# Editing a minibinder against a bacterial SET domain-containing protein

The target is a bacterial SET domain-containing protein.

Target sequence: MFLIPTQLKPSAIHGTGVFAVDPIPAGTVLWEFTEGVDWRIEADDLAAFPEPYQSRLRAWTYLDVDGRYVLCGDTAKFMNHSDHPNCDEPDGQTVANRDIAAGEELTCDYRTFDVESQERGEAFDPASA

Starting binder: PSLAERLAEEALKKGDLDRALQIAIQAIIQGEKKPAFYEVLDEYGEVLEKASGRISYKLKLLELANQ

A model of the two together, with the target as the first chain:
């Protein structure tokens, strides 16, 4: 879950984005997987859902390196991708990689933590769609 | 209605869609495949499709992969 205040606003990148409310210093852990809020779904359990629900669950989650689908229990699922992100995604966390101003959009590189985006993002440029 | 159905309905009444979704998914995985739980997934999907750039992007990638 987000460990700092955030706000949803229209994004210049795509659709709705997540924005900093207050300044965030470089190195701040601003999101962390939290038991009871965020959830890991086993691949076999997800695969047992009928369509359209299986495809929807895949879209609502990211696939971690252990082959589990992580469902964020908060607004983190609205974070947009950037090739020049202001956040890094180490081991179930989101960390500011530089000072982030109040009102700045929070972004990450999906290819660093979501195995499905890693496979598809290399083959597909979302900016051209 | 089962305990899971009542808890999911209570979460929806409070506007806690993420909790309602978690209850519904867990109940379905445990074999309680009632219409009420799929309705939670439907409502959640409608909210997200209107609001999320990230989710829209990932859904588009999955659609392209199936072609």
């Amino acid at each position: 879950m987000f460990l700092i205040p955030t706000q949803l606003k229209p994004s210049a990148i795509h659709g709705t984005g997540v924005f900093a409310v207050d300044p965030i210093p470089a190195g701040t852990v601003l999101w962390e997987f939290t038991e009871g809020v965020d959830w890991r779904i086993e691949a076999d359990d997800l695969a047992a859902f009928p369509e359209p629900y299986q495809s929807r669950l895949r879209a609502w989650t990211y696939l971690d390196v252990d082959g589990r689908y992580v469902l964020c229990g908060d607004t983190a699922k609205f974070m947009n991708h950037s090739d020049h992100p202001n956040c890094d995604e180490p081991d179930g966390q989101t960390v500011a990689n530089r000072d982030i101003a109040a009102g700045e959009e929070l972004t990450c590189d999906y290819r660093t933590f979501d195995v499905e985006s890693q496979e598809r993002g290399e083959a597909f440029d979302p900016a051209s769609a | 209605p089962s305990l899971a159905e009542r808890l999911a309905e209570e979460a929806l009444k409070k506007g806690d869609l993420d909790r309602a979704l978690q209850i519904a998914i867990q109940a379905i995985i445990q074999g309680e495949k009632k219409p009420a739980f799929y309705e939670v997934l439907d409502e959640y999907g409608e909210v997200l499709e209107k609001a999320s750039g990230r989710i829209s992007y990932k859904l588009k990638l999955l659609e392209l992969a199936n072609q």

Every structure and outcome here is a model's prediction, presumably a fair guess, and none has been measured.

## 1. A51L

Q: What does A51L, in helix 3 of the starting binder, do?

A: It is predicted to be harmless, with no gain. Like the alanine, the leucine rests against target F78, and it adds a backbone hydrogen bond with target T16. The site seems to have room for a larger side chain without rewarding it. The starting design remains the current lead.

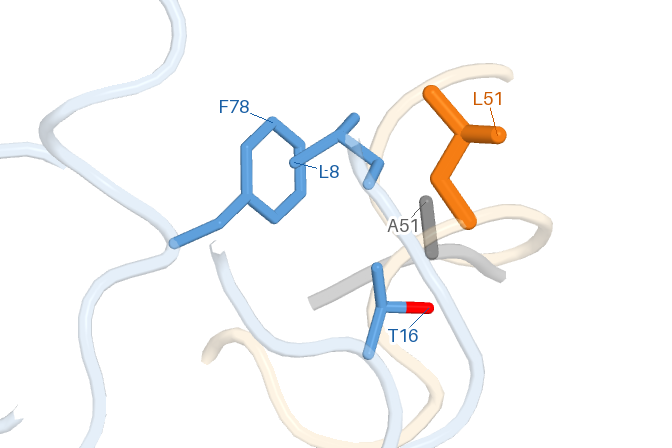
A51L, with the old side chain in gray, the new one in orange, and target L8, T16 and F78 in blue. Each close-up shows one of several predicted models, with close polar atoms joined by dashes; the text follows the consensus of the predictions, so the two can differ.

## 2. I29N

Q: How does the binder fare with I29N in helix 2?

A: The edit is expected to hurt badly. Binder I29 lies against target D45 and F49, whereas the variant cannot be placed reliably. A polar amide is probably a poor substitute for branched hydrocarbon beside a phenyl ring. The edit is dropped.

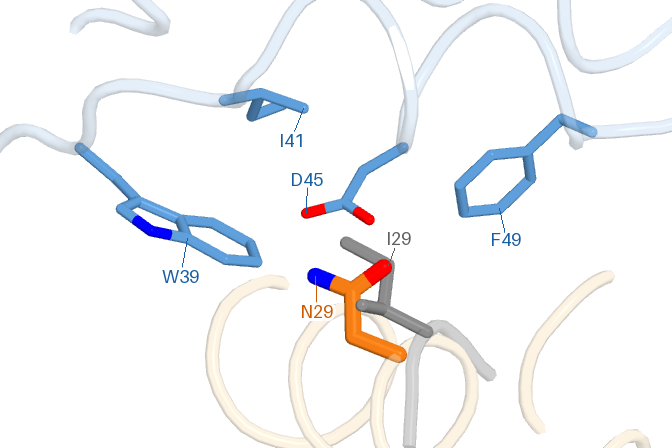
I29N overlaid on the earlier pose, with target W39, I41, D45 and F49.

## 3. I28W/L62I

Q: What follows from I28W/L62I, in helices 2 and 4?

A: By the model, this variant is less likely to bind. Binder I28 touches target F49, and the tryptophan extends that contact to target A48 and P50. At binder position 62, isoleucine keeps target A59 but loses R58. Either the added bulk or the altered branching could be responsible, and neither edit is kept.

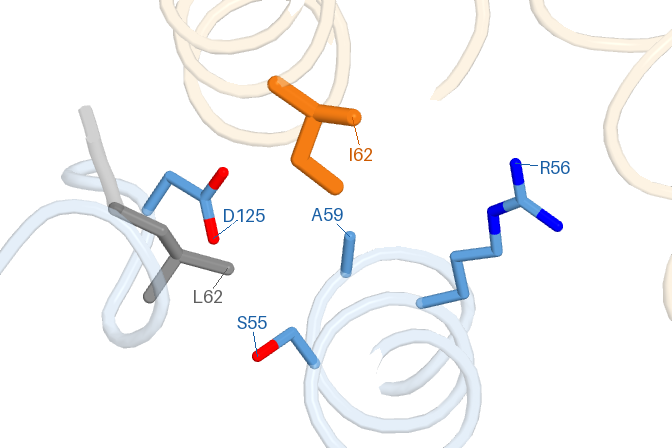
L62I, with the old binder overlaid on the new pose, near target S55, R56, A59 and D125.

## 4. Q26E/L41K

Q: What is the effect of Q26E/L41K, in helices 2 and 3?

A: The pair is predicted to be very harmful. In the current lead, Q26 leans on target W39, and L41 on target F49 and Y53. The variant has no dependable binding arrangement. Placing charges against these aromatic rings plausibly costs them favorable contact with water, though the two effects cannot be separated. Both edits are discarded.

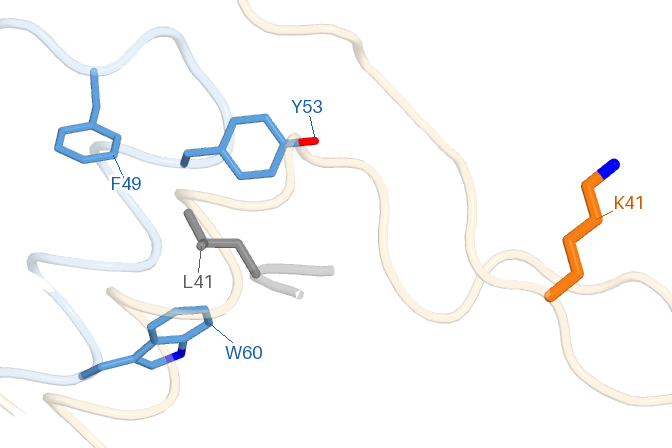
L41K overlaid on the earlier pose, with target F49, Y53 and W60.

## 5. L48F

Q: What happens when L48F puts a ring on helix 3?

A: It is expected to neither help nor hurt. Leucine and phenylalanine both meet target W60, K77 and F78, suggesting that either hydrophobic shape serves. Some helix 4 contacts disappear, including the salt bridge from binder K58 to target D114, at no evident net cost. The current lead keeps L48.

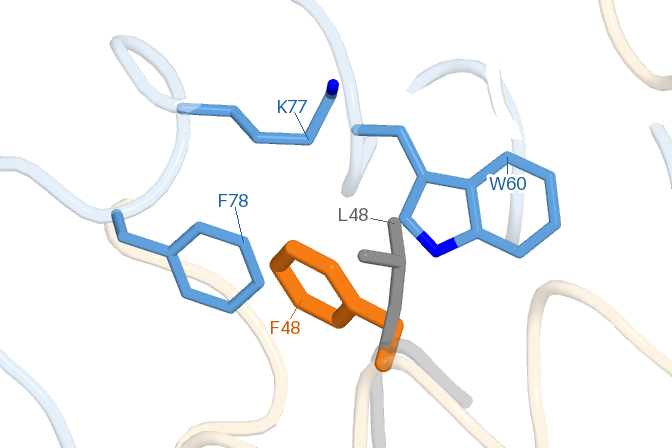
L48F beside target W60, K77 and F78.

## 6. Y38V/A65F

Q: How does Y38V/A65F, in helices 3 and 4, compare with the current lead?

A: The model makes it far less likely to bind. Binder Y38 originally sits against target Y53, while binder A65 has no lasting partner. With the edits, the binder's position becomes uncertain. Losing the aromatic pairing may be the cause, but so may the new bulk at position 65. Neither edit goes forward.

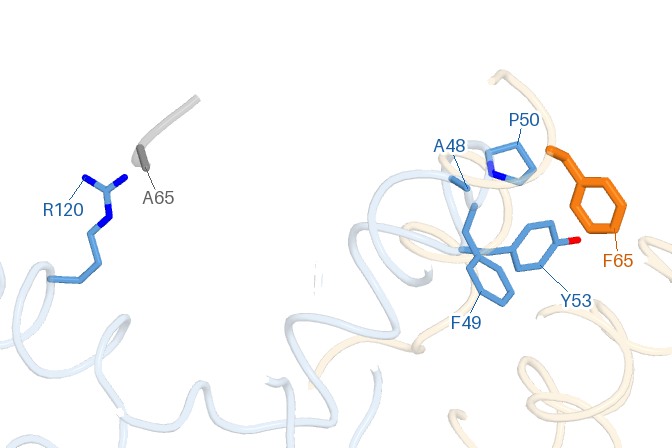
A65F overlaid on the earlier pose, with target A48, F49, P50, Y53 and R120.

## 7. R54V

Q: What comes of R54V, early in helix 4?

A: The predicted effect is neutral. Binder R54 lies against target Y110, whereas valine only grazes target H14. The binder shifts: its K58 loses hydrogen bonds to the target backbone, while its Y57 gains target T61 and Y62. These changes may offset each other. The current lead is unchanged.

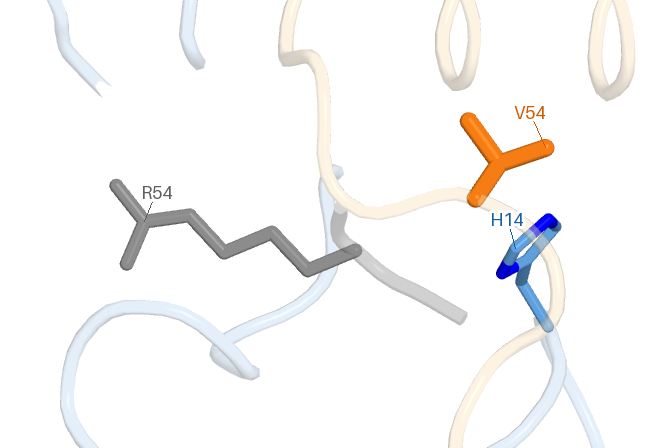
R54V, with the old binder overlaid on the new pose, near target H14.

## 8. Q22M/A51S

Q: What does Q22M/A51S, in helices 2 and 3, do?

A: It is predicted to stabilize the complex. Binder position 22 trades contact with target W39 for V37, and flexible, nonpolar methionine may suit this hydrophobic patch better than an amide. Binder S51 keeps target F78 and adds a hydrogen bond with target T16, made between backbones rather than through its hydroxyl. Neither edit can be credited alone, and both enter the current lead.

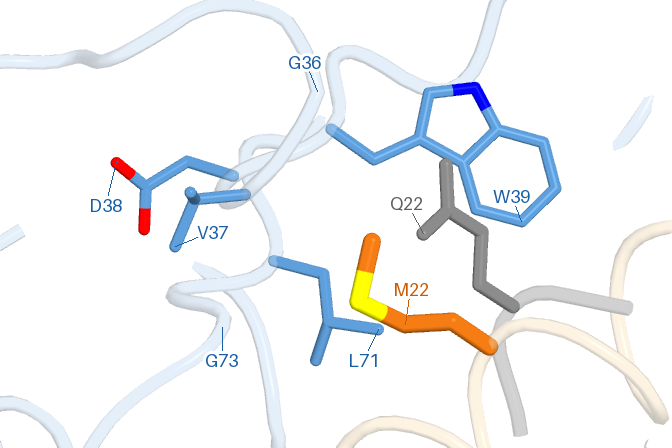
Q22M among target residues including V37, D38, W39 and L71.

## 9. L41W/Y57V

Q: How does the new lead respond to L41W/Y57V, in helices 3 and 4?

A: Strong destabilization of the complex is predicted. Binder L41 fits against target Y53 and W60, and binder Y57 spreads across a target patch including Y110, F124 and P126. The model finds no convincing placement for the variant. Tryptophan may crowd the first site, or valine may leave the second uncovered. Both edits are dropped.

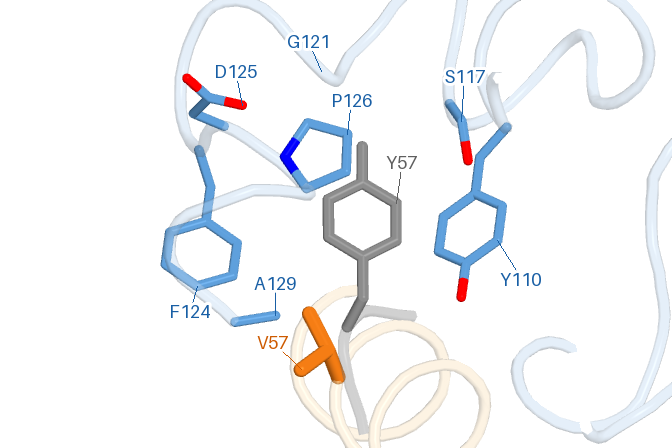
Y57V overlaid on the earlier pose, with target residues including Y110, F124, D125 and P126.

## 10. L62T/A65Q

Q: What results from L62T/A65Q, both in helix 4?

A: Together they are expected to hurt. Binder L62 reaches target S55, R58 and A59, but threonine holds none of them steadily. Binder position 65 only brushes target R120 in either form. This points to the shorter, more polar residue at 62, without isolating it. The current lead stands.

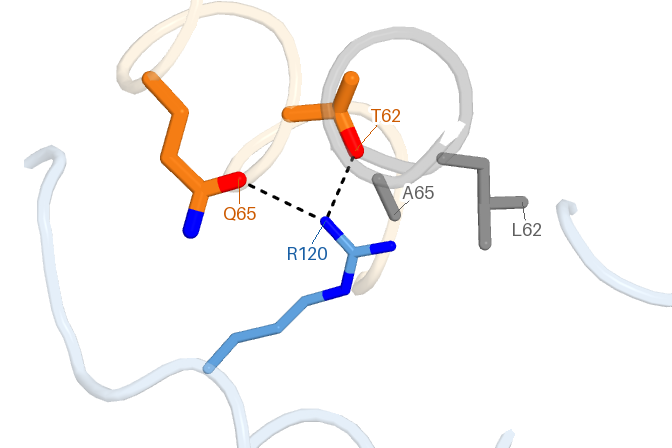
L62T/A65Q, with the old binder overlaid on the new pose, and target R120.

## 11. R54V/L59Y

Q: What if helix 4 receives R54V/L59Y?

A: The combination is predicted to be harmful. Binder position 54 loses target Y110, and tyrosine at 59 only skims target A59, where leucine sat closely. The binder shifts, separating its L41 from target W60 and its L48 from target K77. R54V alone looks neutral, which casts suspicion on L59Y, although that comparison uses an earlier lead. Neither edit is retained.

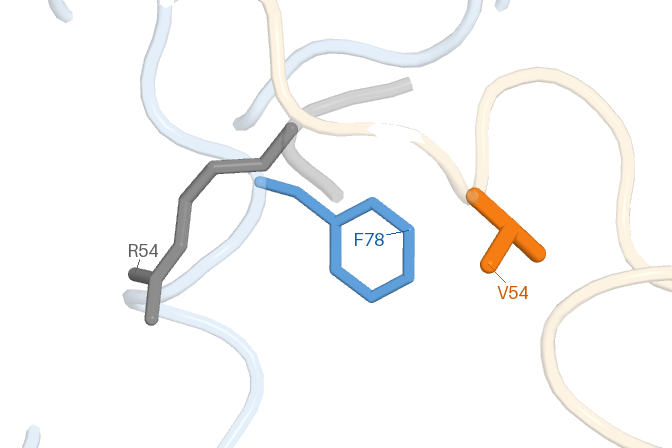
R54V, with the old binder overlaid on the new pose, near target F78.

## 12. G45W/I55V

Q: How does G45W/I55V, in helices 3 and 4, turn out?

A: Binding becomes less likely, by the model. Tryptophan settles against target R56 and W60, which binder G45 hardly reaches. However, valine at 55 loses the isoleucine's hold on target A59 and W60, and binder G53 loses its hydrogen bond to target H14. The new ring apparently fails to compensate, or itself disturbs the fit. The variant is set aside.

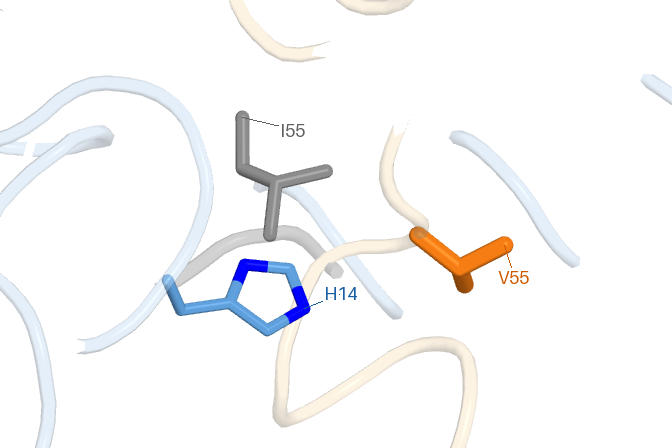
I55V, with the old binder overlaid on the new pose, and target H14.

## 13. E49V/I55V

Q: What about E49V/I55V, in the same two helices?

A: This pair is predicted to destabilize the complex. Binder E49 forms a salt bridge with target R56 and a hydrogen bond with target W60, neither of which a valine side chain can make. Binder V55 keeps target W60 but loses A59. I55V is shared with variant 12 and may contribute to both results, but it is not tested alone. The current lead keeps E49 and I55.

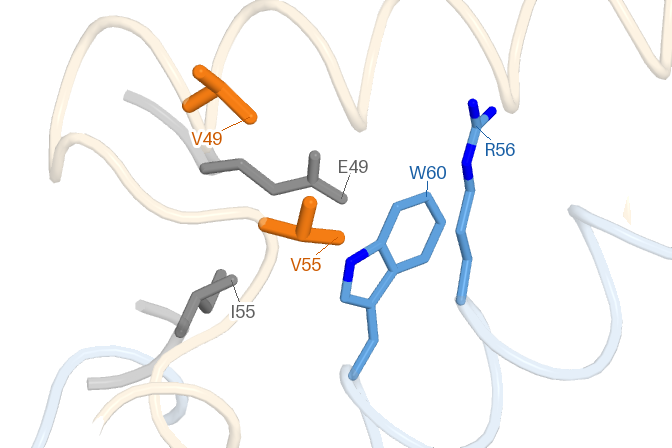
E49V/I55V, with the old binder overlaid on the new pose, near target R56 and W60.

## 14. E46D

Q: What does shortening a helix 3 acid with E46D do?

A: It is expected to hurt. Both acids make only glancing contact with target R56, so the local contacts do not explain the result. The binder does shift, with its M22, L41 and L48 losing target V37, W60 and K77, respectively, while other contacts form. The edit is dropped.

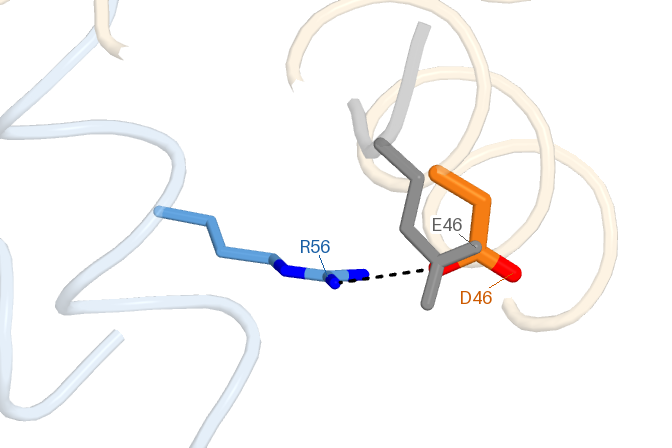
E46D, with the old binder overlaid on the new pose, near target R56.

## 15. G53P

Q: What is the effect of G53P, at the start of helix 4?

A: The edit is predicted to be helpful. Glycine offers a backbone hydrogen bond to target H14, whereas the proline ring nestles against target H14 and G15. Binder R54 gains a hydrogen bond to target Y110, and binder K58 reaches target F124, though binder S52 loses target K77 and F78. Proline often suits a helix's first turn, and here it may stiffen the backbone while adding nonpolar contact. This variant becomes the current lead.

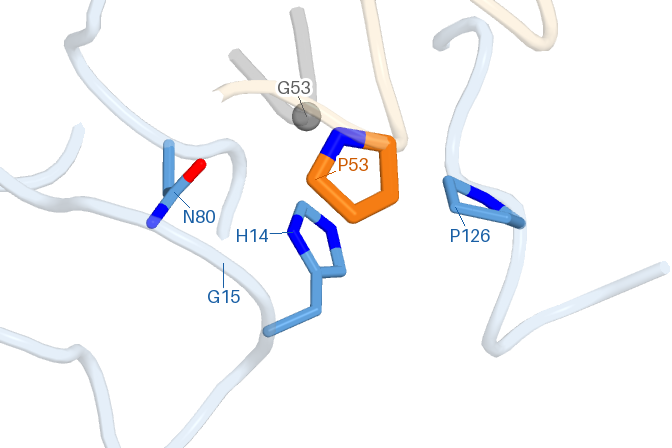
G53P beside target H14, G15, N80 and P126.

## 16. S51E/E63Q

Q: How does S51E/E63Q, in helices 3 and 4, fare?

A: By the model, it is about as likely to bind as the current lead. Glutamate at binder position 51 loses the backbone hydrogen bond with target T16 and only brushes target F78, but binder S52 regains target K77 and F78, perhaps compensating. Binder position 63 gives up a faint contact with target S55. Neither edit is carried forward.

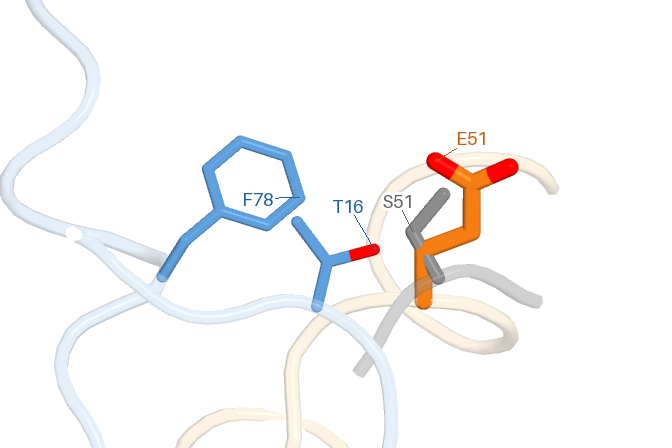
S51E beside target T16 and F78.

## The resulting design

The best design is variant 15, which carries Q22M/A51S/G53P and is, by the model, far more likely to bind than the start.

Its sequence: PSLAERLAEEALKKGDLDRALMIAIQAIIQGEKKPAFYEVLDEYGEVLEKSSPRISYKLKLLELANQ

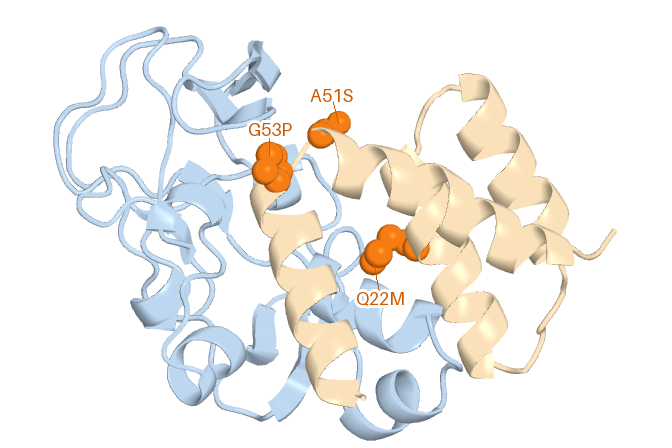
The whole final complex, with the target in pale blue, the binder in pale orange and the side chains changed by Q22M/A51S/G53P as orange spheres.

## What this target wants from a binder

The predictions favor a hydrophobic face over the target's aromatic residues. On binder helix 2, M22, I25, I28 and I29 together cover target W39 and F49. On helix 3, Y38, L41 and L48 cover target Y53, W60 and F78. Position 48 accepts leucine or phenylalanine, and position 51 appears to tolerate varied side chains.

On helix 4, the model favors proline at 53. Less directly, paired edits support isoleucine at 55, tyrosine at 57, and leucines at 59 and 62. Complementary charges complete the modelled interface: binder D18 pairs with target K77, binder D42 and E49 with target R56, and binder K58 with target D114.

The clearest predicted liabilities are polar asparagine at binder position 29 and, less severely, aspartate at 46. With less certainty about individual edits, the predictions also argue against charge or much greater bulk at 41, removing the acid at 49, and smaller side chains at 38, 55, 57 and 62.